# Reading mutations in an antibody Fv designed against a NIPSNAP protein

Target NIPSNAP protein: MNYRAKKIRLLCTIEIVEQWAAFMRAHLPEVEAALRQEGVHHEMWFSGTDDRGLFVIGVMDVDDQPASAAVSAQSQLSVDAVHRQFKSHWDRSSIQDIAMSPQETPHFEGCVLLFEARGQ

Starting antibody Fv: VH: QVQLVQSGAEVKKPGASVKVSCKASGYSLNSGILHWVRQAPGQGLEWMGYINVVFDFIKYAQNFQDRVTMTRDTSISTAYMELSRLRSDDTAVYYCARQGNIGYTLTGFDYWGQGTTVTVSS VL: DIVMSQSPSSLSASVGDRVTITCKSSQSLLNKQDNVNFLAWYQQKPGKSPKLLIYWASTRASGVPDRFSGSGSGTDFTLTISSLQPEDFATYYCQQMVGTVTFGQGTKLEIK

The two are predicted to dock like this:
């Protein structure tokens, strides 16, 4: 397991996060196909709110993150197109790596699991 | 109150195009997914596609993909469906409908426009 | 594409009767993430827009009377009207919403 996590502050309302999650949940077979193409074993997304506002945490179990990112950038899958549109709501200057325990299933106190998917 | 109000009835000749509007009130057009569904006289419901306004994403039903265009103008809370190269078997009532969600899970089509009758005849 | 088959195509019944309409899909409608079936039921009266009755196979939409209930999972689903009222004579459609949308062909419920 090679979990990597990023915390990303959002420039949108919770309703947009809900719609994104609802879309991804309704398209799970395509999300899983995207993960297989990218070599991602497991992907999880969480939302939370703190005193600075709304954020998401994206978590991936991936062996070769640079190779995975290159595949995702070229993808023509609907779920990847929607994900790129969701990124327009990110505060990119806020992106922060989160330390992960290699022996624990990812979870974050006070956060809600939006969706998860498994490649291989 | 949530409402979807569609444009009035249209009579068209074969080969023409029709553009049906759907104005949302009582909610933001950026909230939910807007579907288009048609119903030929005496027939069932036929899905044409949807627009997800938030993510600027459109999915067309396969049998309409060559002839349908879905657009929106969020400044006036209005969505549009345009069907081109009309045939007599495109005569139908055309509906817009909103698909809602509870939290992170899509529900059904909870609000429907009143329908727009399109008649295609020579 | 997922094929939706309703049964029966039409049915005659009297006020007070219990009515059952079935819907079968060519593929499972169970969404494992949400643990719900993406299956809905609609009522349509002549000249009117469809009205949502049931979503997630068994959840009544707001304002729908208790006599309407949905059941089933996977590929086999049932709409039940426990005691028919005069306003229930209509056409009923099931609908799948897994990625795309397909409606069943409809069941016309007529007064006997």
């Amino acid at each position: 397991m090679n979990y990597r996590a990023k915390k990303i502050r959002l420039l949108c309302t919770i309703e947009i996060v809900e719609q994104w999650a609802a879309f991804m949940r309704a398209h799970l077979p395509e999300v899983e196909a995207a993960l297989r193409q990218e070599g991602v074993h497991h992907e999880m997304w969480f939302s939370g709110t703190d005193d600075r506002g709304l954020f998401v945490i994206g978590v991936m179990d991936v062996d070769d993150q640079p190779a995975s990112a290159a595949v995702s950038a070229q993808s023509q899958l609907s779920v990847d197109a929607v994900h790129r549109q969701f990124k327009s709501h990110w505060d990119r200057s806020s992106i922060q790596d989160i330390a992960m325990s290699p022996q624990e299933t990812p979870h974050f106190e006070g956060c809600v699991l939006l969706f998860e998917a498994r490649g291989q | 109150q949530v409402q979807l109000v569609q444009s009035g009835a249209e009579v068209k000749k074969p080969g023409a195009s029709v553009k049906v509007s759907c104005k949302a009130s009582g909610y933001s057009l950026n909230s939910g997914i807007l579907h288009w569904v048609r119903q030929a006289p005496g027939q069932g419901l036929e899905w044409m596609g949807y627009i997800n306004v938030v993510f600027d994403f459109i999915k067309y039903a396969q049998n309409f993909q060559d002839r349908v265009t879905m657009t929106r103008d969020t400044s006036i809370s209005t969505a549009y469906m345009e069907l081109s190269r009309l045939r007599s078997d495109d005569t139908a009532v055309y509906y817009c409908a909103r698909q809602g969600n509870i939290g992170y899970t899509l529900t059904g089509f909870d609000y429907w426009g009143q329908g727009t009758t399109v008649t295609v005849s020579s | 594409d997922i094929v939706m088959s309703q049964s029966p195509s039409s049915l005659s019944a009297s006020v007070g009767d219990r009515v059952t309409i079935t819907c079968k899909s060519s593929q499972s409608l169970l969404n494992k993430q949400d643990n719900v079936n993406f299956l809905a039921w609609y009522q349509q009266k002549p000249g009117k827009s469809p009205k949502l009755l049931i979503y997630w196979a068994s959840t009544r939409a707001s304002g729908v009377p208790d006599r309407f209930s949905g059941s089933g999972s996977g590929t086999d689903f049932t709409l039940t009207i426990s005691s028919l009222q005069p306003e229930d004579f209509a056409t009923y459609y099931c609908q799948q919403m897994v990625g795309t949308v397909t409606f069943g062909q409809g069941t016309k419920l007529e007064i006997k």

The site is mostly helical. Heavy-chain CDR-H2 lies against a largely hydrophobic patch that includes target Ile16, Trp20, Phe23, Val82 and Phe86. Heavy-chain CDR-H3 and light-chain CDR-L1 gather around target Ala22, Arg25 and Ala26, and reach a strand carrying target Val112 and Leu114. Numbering is sequential along each chain and follows no antibody scheme.

All structures here, and all judgments of whether binding rises, falls or holds, are computed rather than measured. Each candidate is compared with the parent sequence, meaning the best design so far.

## 1. Heavy-chain p.Phe57Asn

Is binding gained or reduced with heavy-chain p.Phe57Asn?

Prediction: Greatly reduced, so the parent sequence stays.

In CDR-H2, Phe57 rests against target Phe23, Ser78 and Val82. With the smaller, polar asparagine, the Fv cannot be placed reliably on the target. This suggests that the starting sequence depends on the ring's packing.

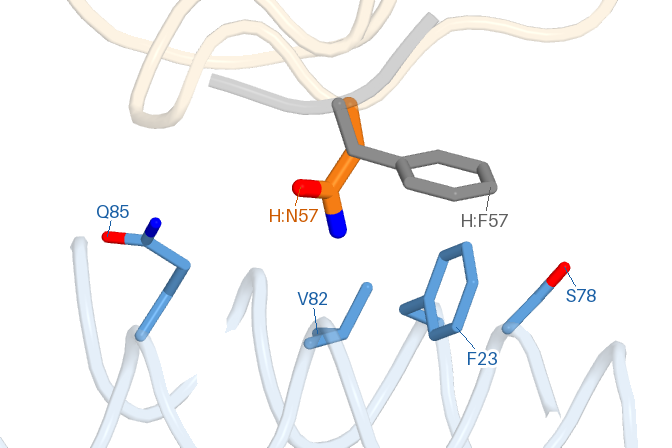
Heavy-chain p.Phe57Asn laid onto the parent's pose, with the old side chain gray, the new one orange, and target Phe23, Ser78, Val82 and Gln85 blue. Dashes in these pictures mark polar contacts in a single prediction; the text follows the consensus of the predictions, so the two can differ.

## 2. Heavy-chain p.Ile102Lys

How does predicted affinity change with heavy-chain p.Ile102Lys?

Prediction: It rises, and this candidate becomes the parent sequence.

Neither residue at this CDR-H3 position keeps a steady contact with the target. Elsewhere, a backbone hydrogen bond to target Gln19 passes from heavy-chain Asn30 to Gly32. Lysine may suit a solvent-facing position better than isoleucine, but the contacts do not explain the gain.

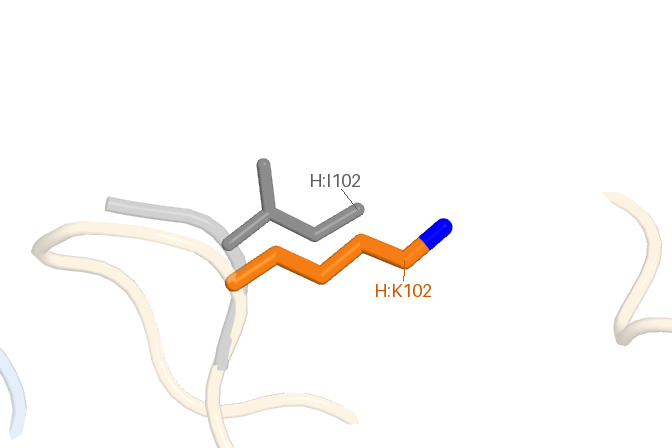
Heavy-chain p.Ile102Lys, with no target residue close enough to draw.

## 3. Heavy-chain p.Gly103Lys

Would the heavy-chain p.Gly103Lys candidate bind more weakly than the parent sequence, or more strongly?

Prediction: Probably neither; they are roughly equal, and Gly103 stays.

Glycine at this CDR-H3 position only grazes target Glu18, and so does lysine. Although the charges are opposite, no salt bridge appears.

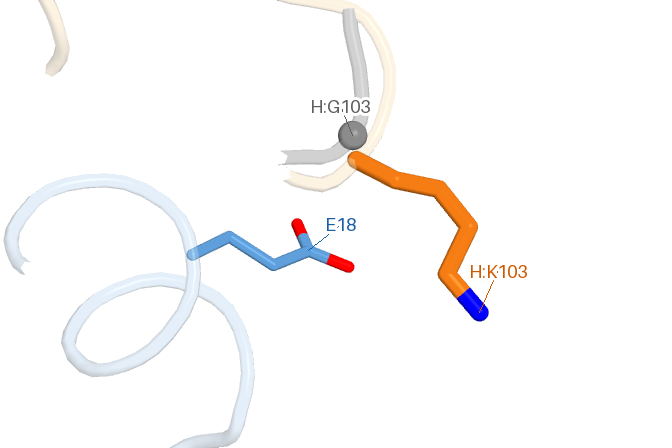
Heavy-chain p.Gly103Lys beside target Glu18.

## 4. Heavy-chain p.Phe57Asn

With heavy-chain Lys102 in place, can the heavy-chain p.Phe57Asn candidate out-bind the parent sequence?

Prediction: Yes, it can, and the mutation is carried forward.

In this parent, Phe57 lies against target Ser78, Ala81 and Val82. Asparagine keeps only the Val82 contact, while heavy-chain Asn30 regains its backbone hydrogen bond to target Gln19.

The same mutation does great harm in candidate 1, which differs only at heavy-chain position 102. Perhaps Lys102 seats the loops so that the ring is no longer needed. A mutation's effect can reverse with its background.

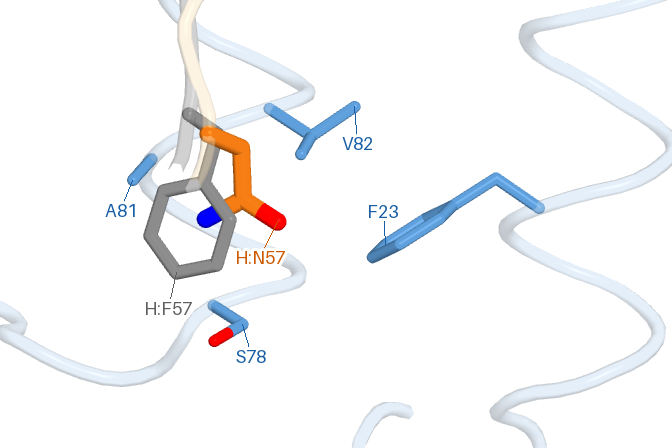
Heavy-chain p.Phe57Asn with target Phe23, Ser78, Ala81 and Val82.

## 5. Light-chain p.Asn31Leu

True or false: light-chain p.Asn31Leu makes the Fv a weaker binder?

Prediction: True, it becomes much weaker, and the mutation is dropped.

Asn31 in CDR-L1 hydrogen-bonds to the backbone of target Arg25. Leucine is similar in size, but its side chain cannot make that bond, and no dependable model of the complex emerges. It plausibly removes an anchor without supplying enough in return.

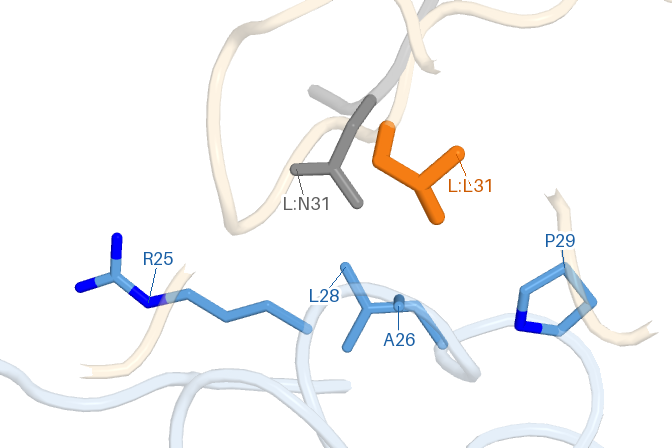
Light-chain p.Asn31Leu laid onto the parent's pose, with target Arg25, Ala26, Leu28 and Pro29.

## 6. Heavy-chain p.Phe55Lys

Is binding gained or reduced with heavy-chain p.Phe55Lys?

Prediction: Sharply reduced, so Phe55 stays.

This CDR-H2 ring nestles among target Ile16, Gln19, Trp20, Val82, Gln85 and Phe86. With lysine, the binding arrangement becomes uncertain. The likely cost is twofold: broad packing is lost, and a charge faces mostly nonpolar surroundings.

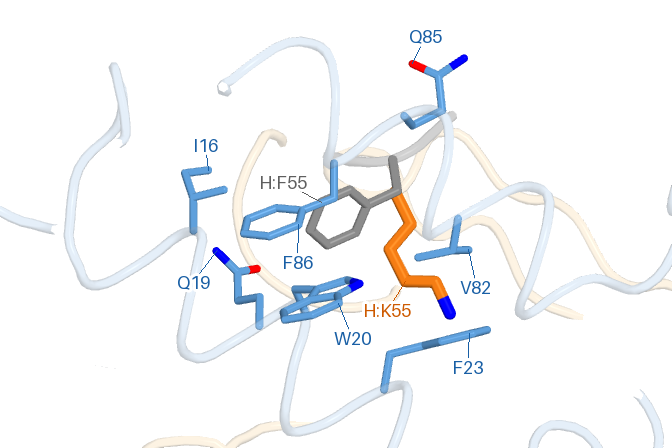
Heavy-chain p.Phe55Lys laid onto the parent's pose, with target residues including Ile16, Trp20, Val82 and Phe86.

## 7. Heavy-chain p.Asp56Leu

What happens to predicted affinity with heavy-chain p.Asp56Leu?

Prediction: It falls, and the parent sequence stands.

Both side chains at this CDR-H2 position merely brush target Gln85. Heavy-chain Asn57 gains contact with target Phe23, but heavy-chain Asn30 loses its backbone bond to target Gln19. The harm may be indirect, with aspartate better supporting the loop's shape.

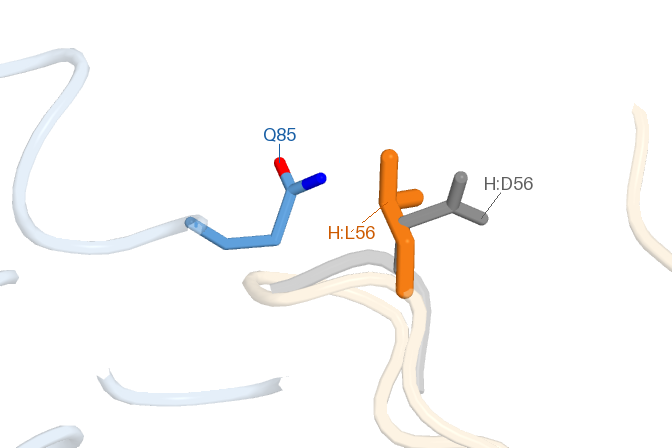
Heavy-chain p.Asp56Leu beside target Gln85.

## 8. Heavy-chain p.Tyr104Arg

Would the heavy-chain p.Tyr104Arg candidate be a weaker or a stronger binder than the parent sequence?

Prediction: Most likely about equal, so Tyr104 remains.

Tyr104 in CDR-H3 spans target Glu18, Ala21, Arg25, Val112 and Leu114. Arginine keeps all but Glu18 and adds a hydrogen bond to the backbone of target Leu113. It also brings a positive charge close to target Arg25, so gains and costs may cancel.

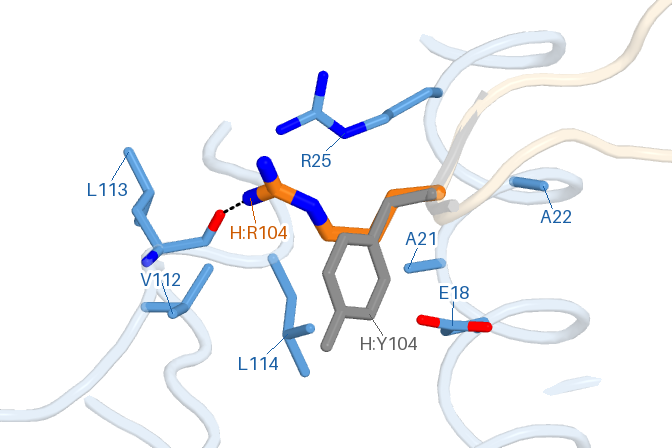
Heavy-chain p.Tyr104Arg with target residues including Glu18, Arg25, Leu113 and Leu114.

## 9. Heavy-chain p.Thr105His

Can the heavy-chain p.Thr105His candidate out-bind the parent sequence?

Prediction: No, it ties and is set aside.

Thr105 in CDR-H3 skims target Ala22 and Arg25, whereas histidine leans on Arg25 and hydrogen-bonds to it. Light-chain Phe38 and Val98 gain packing against target Arg25 and Pro29, respectively. Two losses may offset this: the bond from heavy-chain Asn30 to target Gln19, and the contact of light-chain Gln33 with target Phe115.

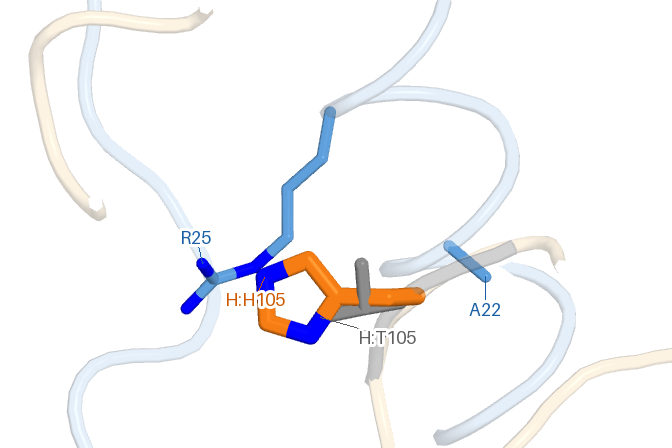
Heavy-chain p.Thr105His with target Ala22 and Arg25.

## 10. Heavy-chain p.Thr105Asn

True or false: heavy-chain p.Thr105Asn makes the Fv a weaker binder?

Prediction: False, it becomes stronger, and this is the new parent sequence.

Like threonine, asparagine hardly reaches target Ala22 and Arg25. Elsewhere, heavy-chain Lys59 forms a salt bridge with target Glu30, light-chain Phe38 meets target Arg25, and light-chain Val98 meets target Pro29. Heavy-chain Asn30 loses its bond to target Gln19. The benefit seems to come from a resettling of the wider interface.

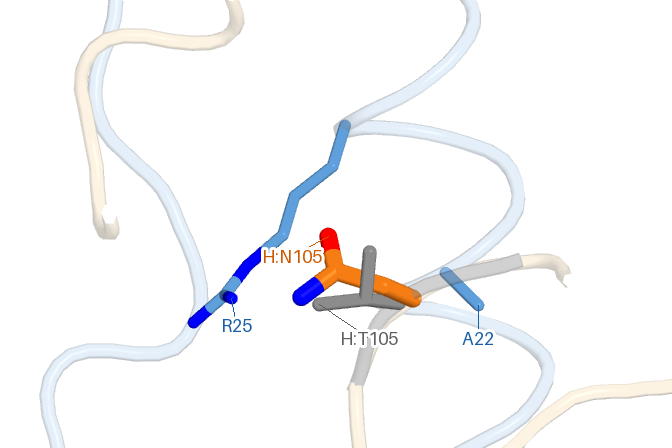
Heavy-chain p.Thr105Asn with target Ala22 and Arg25.

## 11. Light-chain p.Asn31Phe

Is binding gained or reduced with light-chain p.Asn31Phe?

Prediction: Neither; it is essentially unchanged, and Asn31 is kept.

Phenylalanine trades the bond to target Arg25's backbone for packing against target Arg25 and Leu28. New hydrogen bonds link heavy-chain Tyr104 and Asn105 to target Arg25, and light-chain Gln33 to target Leu113, while heavy-chain Gly32 loses its bond to target Gln19. The ring apparently compensates in a way that leucine, tested in an earlier parent, does not.

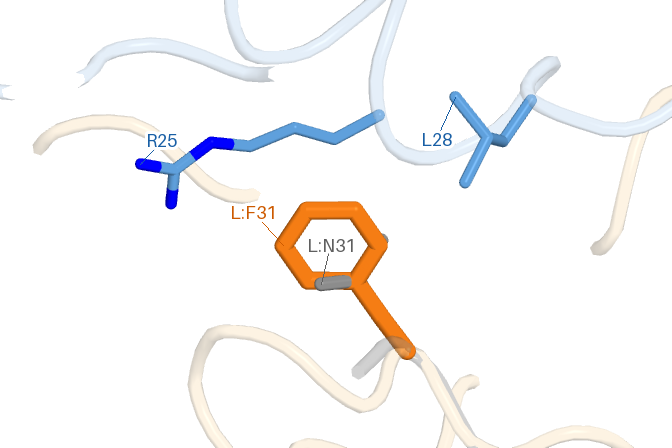
Light-chain p.Asn31Phe with target Arg25 and Leu28.

## 12. Heavy-chain p.Asn105Trp

How does predicted affinity respond to heavy-chain p.Asn105Trp?

Prediction: It falls, so Asn105 stays.

Tryptophan presses against target Arg25, which asparagine only grazes. That contact alone does not explain the decline, though the bulky ring may fit the loop poorly. As with histidine, touching the target more from here need not help.

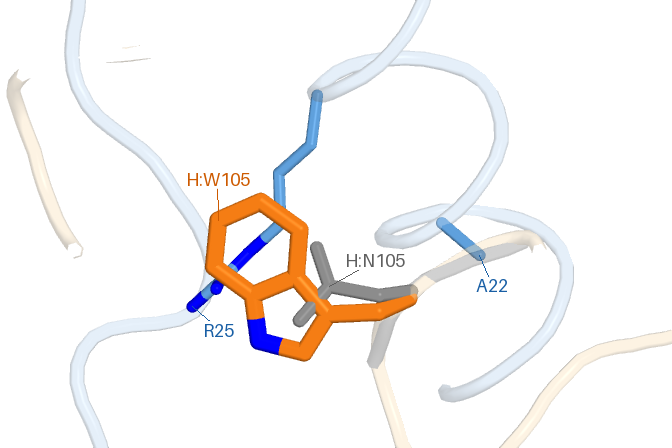
Heavy-chain p.Asn105Trp with target Ala22 and Arg25.

## 13. Light-chain p.Phe38Tyr

Would the light-chain p.Phe38Tyr candidate bind more weakly than the parent sequence, or more strongly?

Prediction: Probably neither, and the parent sequence is retained.

Phe38 in CDR-L1 sits against target Arg25 and Ala26. Tyrosine keeps only the Ala26 contact, and its hydroxyl finds no partner on the target. Either ring seems adequate.

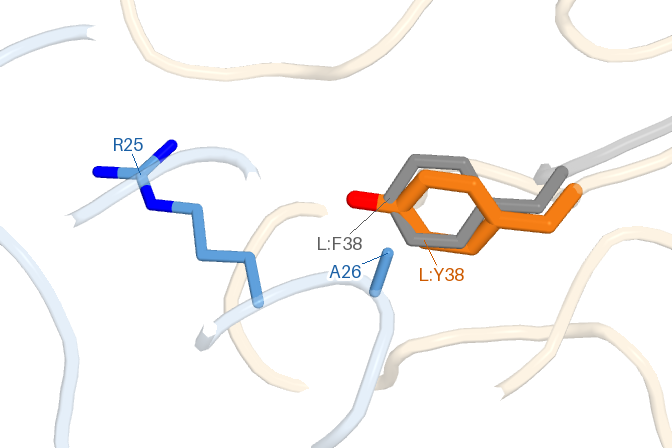
Light-chain p.Phe38Tyr with target Arg25 and Ala26.

## 14. Heavy-chain p.Tyr104Leu

Can the heavy-chain p.Tyr104Leu candidate out-bind the parent sequence?

Prediction: No, it comes out about level and is not adopted.

Leucine retains tyrosine's packing against target Glu18, Arg25 and Leu114 but gives up Ala21 and Val112. Together with the arginine result, this suggests that a sizeable side chain can serve here without being aromatic.

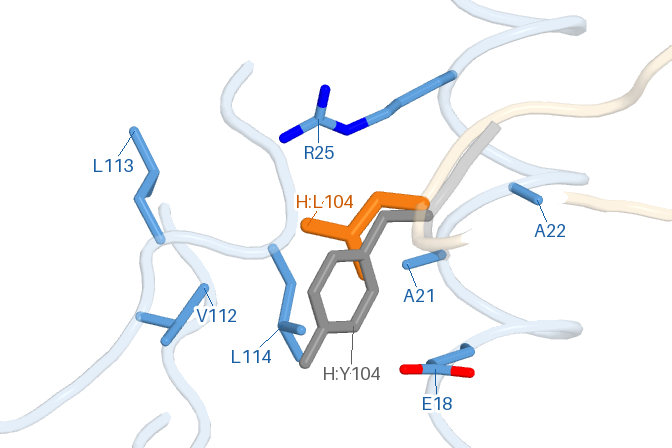
Heavy-chain p.Tyr104Leu with target residues including Glu18, Ala21, Arg25, Val112 and Leu114.

## 15. Heavy-chain p.Leu106Val

True or false: heavy-chain p.Leu106Val makes the Fv a weaker binder?

Prediction: True, far weaker, so Leu106 stays.

Leu106 in CDR-H3 covers target Ala22 and Ala26. The valine candidate yields no trustworthy bound structure. Alanines project little from a helix, so the shorter, beta-branched valine may fail to reach them, or may distort the loop.

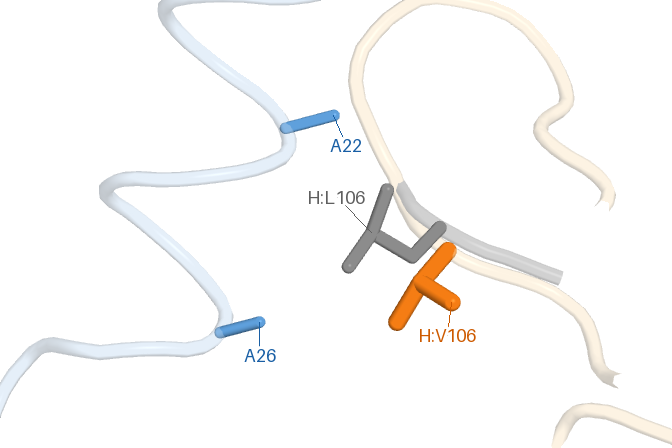
Heavy-chain p.Leu106Val laid onto the parent's pose, with target Ala22 and Ala26.

## 16. Heavy-chain p.Phe55Met

Is binding gained or reduced with heavy-chain p.Phe55Met?

Prediction: Reduced, and the parent sequence holds.

Methionine still contacts target Trp20 and Val82 but loses Ile16, Gln19, Gln85 and Phe86. Heavy-chain Asp56 picks up contact with target Gln85. A flexible nonpolar side chain appears less disruptive than lysine, yet probably cannot fill the patch as the ring does.

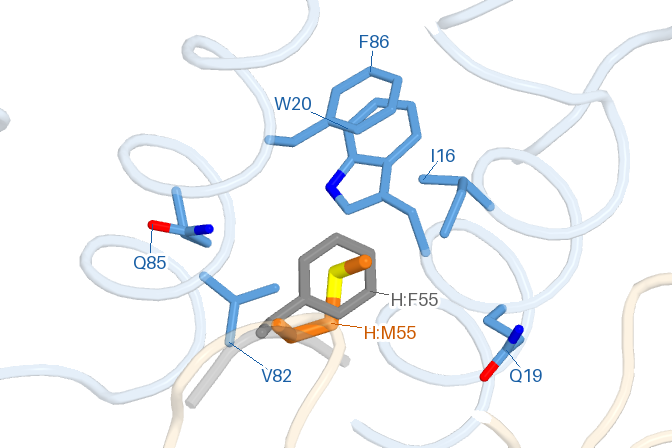
Heavy-chain p.Phe55Met with target Ile16, Gln19, Trp20, Val82, Gln85 and Phe86.

## What this target wants from a binder

The best design is candidate 10, which combines heavy-chain p.Phe57Asn, p.Ile102Lys and p.Thr105Asn. It is predicted to bind far better than the start, and its interface is modelled with confidence.

Final sequence: VH: QVQLVQSGAEVKKPGASVKVSCKASGYSLNSGILHWVRQAPGQGLEWMGYINVVFDNIKYAQNFQDRVTMTRDTSISTAYMELSRLRSDDTAVYYCARQGNKGYNLTGFDYWGQGTTVTVSS VL: DIVMSQSPSSLSASVGDRVTITCKSSQSLLNKQDNVNFLAWYQQKPGKSPKLLIYWASTRASGVPDRFSGSGSGTDFTLTISSLQPEDFATYYCQQMVGTVTFGQGTKLEIK

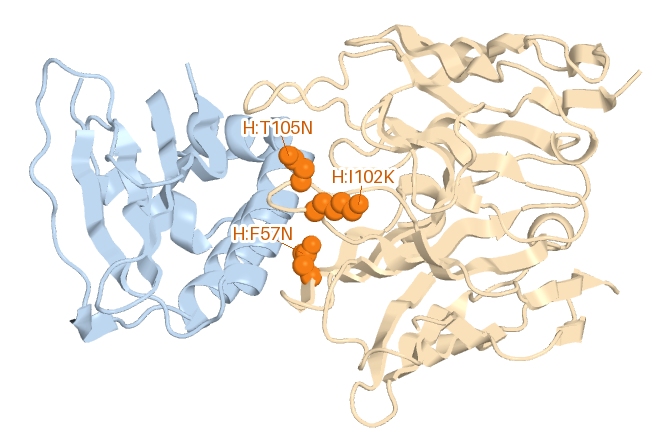
The whole final complex, with the target pale blue, the Fv pale orange, and side chains that differ from the start as orange spheres.

The predictions favor two hydrophobic heavy-chain anchors: Phe55 in the patch around target Trp20 and Val82, and Leu106 over target Ala22 and Ala26. Around target Arg25, they accept a hydrogen-bonding asparagine or a packing phenylalanine at light-chain 31, phenylalanine or tyrosine at light-chain 38, and tyrosine, arginine or leucine at heavy-chain 104. Modelled salt bridges join light-chain Asp34 to target Arg25 and heavy-chain Lys59 to target Glu30, although neither is tested by mutation.

Where direct contact is sparse, the predictions favor polar heavy-chain residues: Asp56, Lys102, Asn105 and, once Lys102 is present, Asn57. They disfavor lysine or methionine at heavy-chain 55, leucine at heavy-chain 56 or light-chain 31, tryptophan at heavy-chain 105, and shortening heavy-chain Leu106 to valine.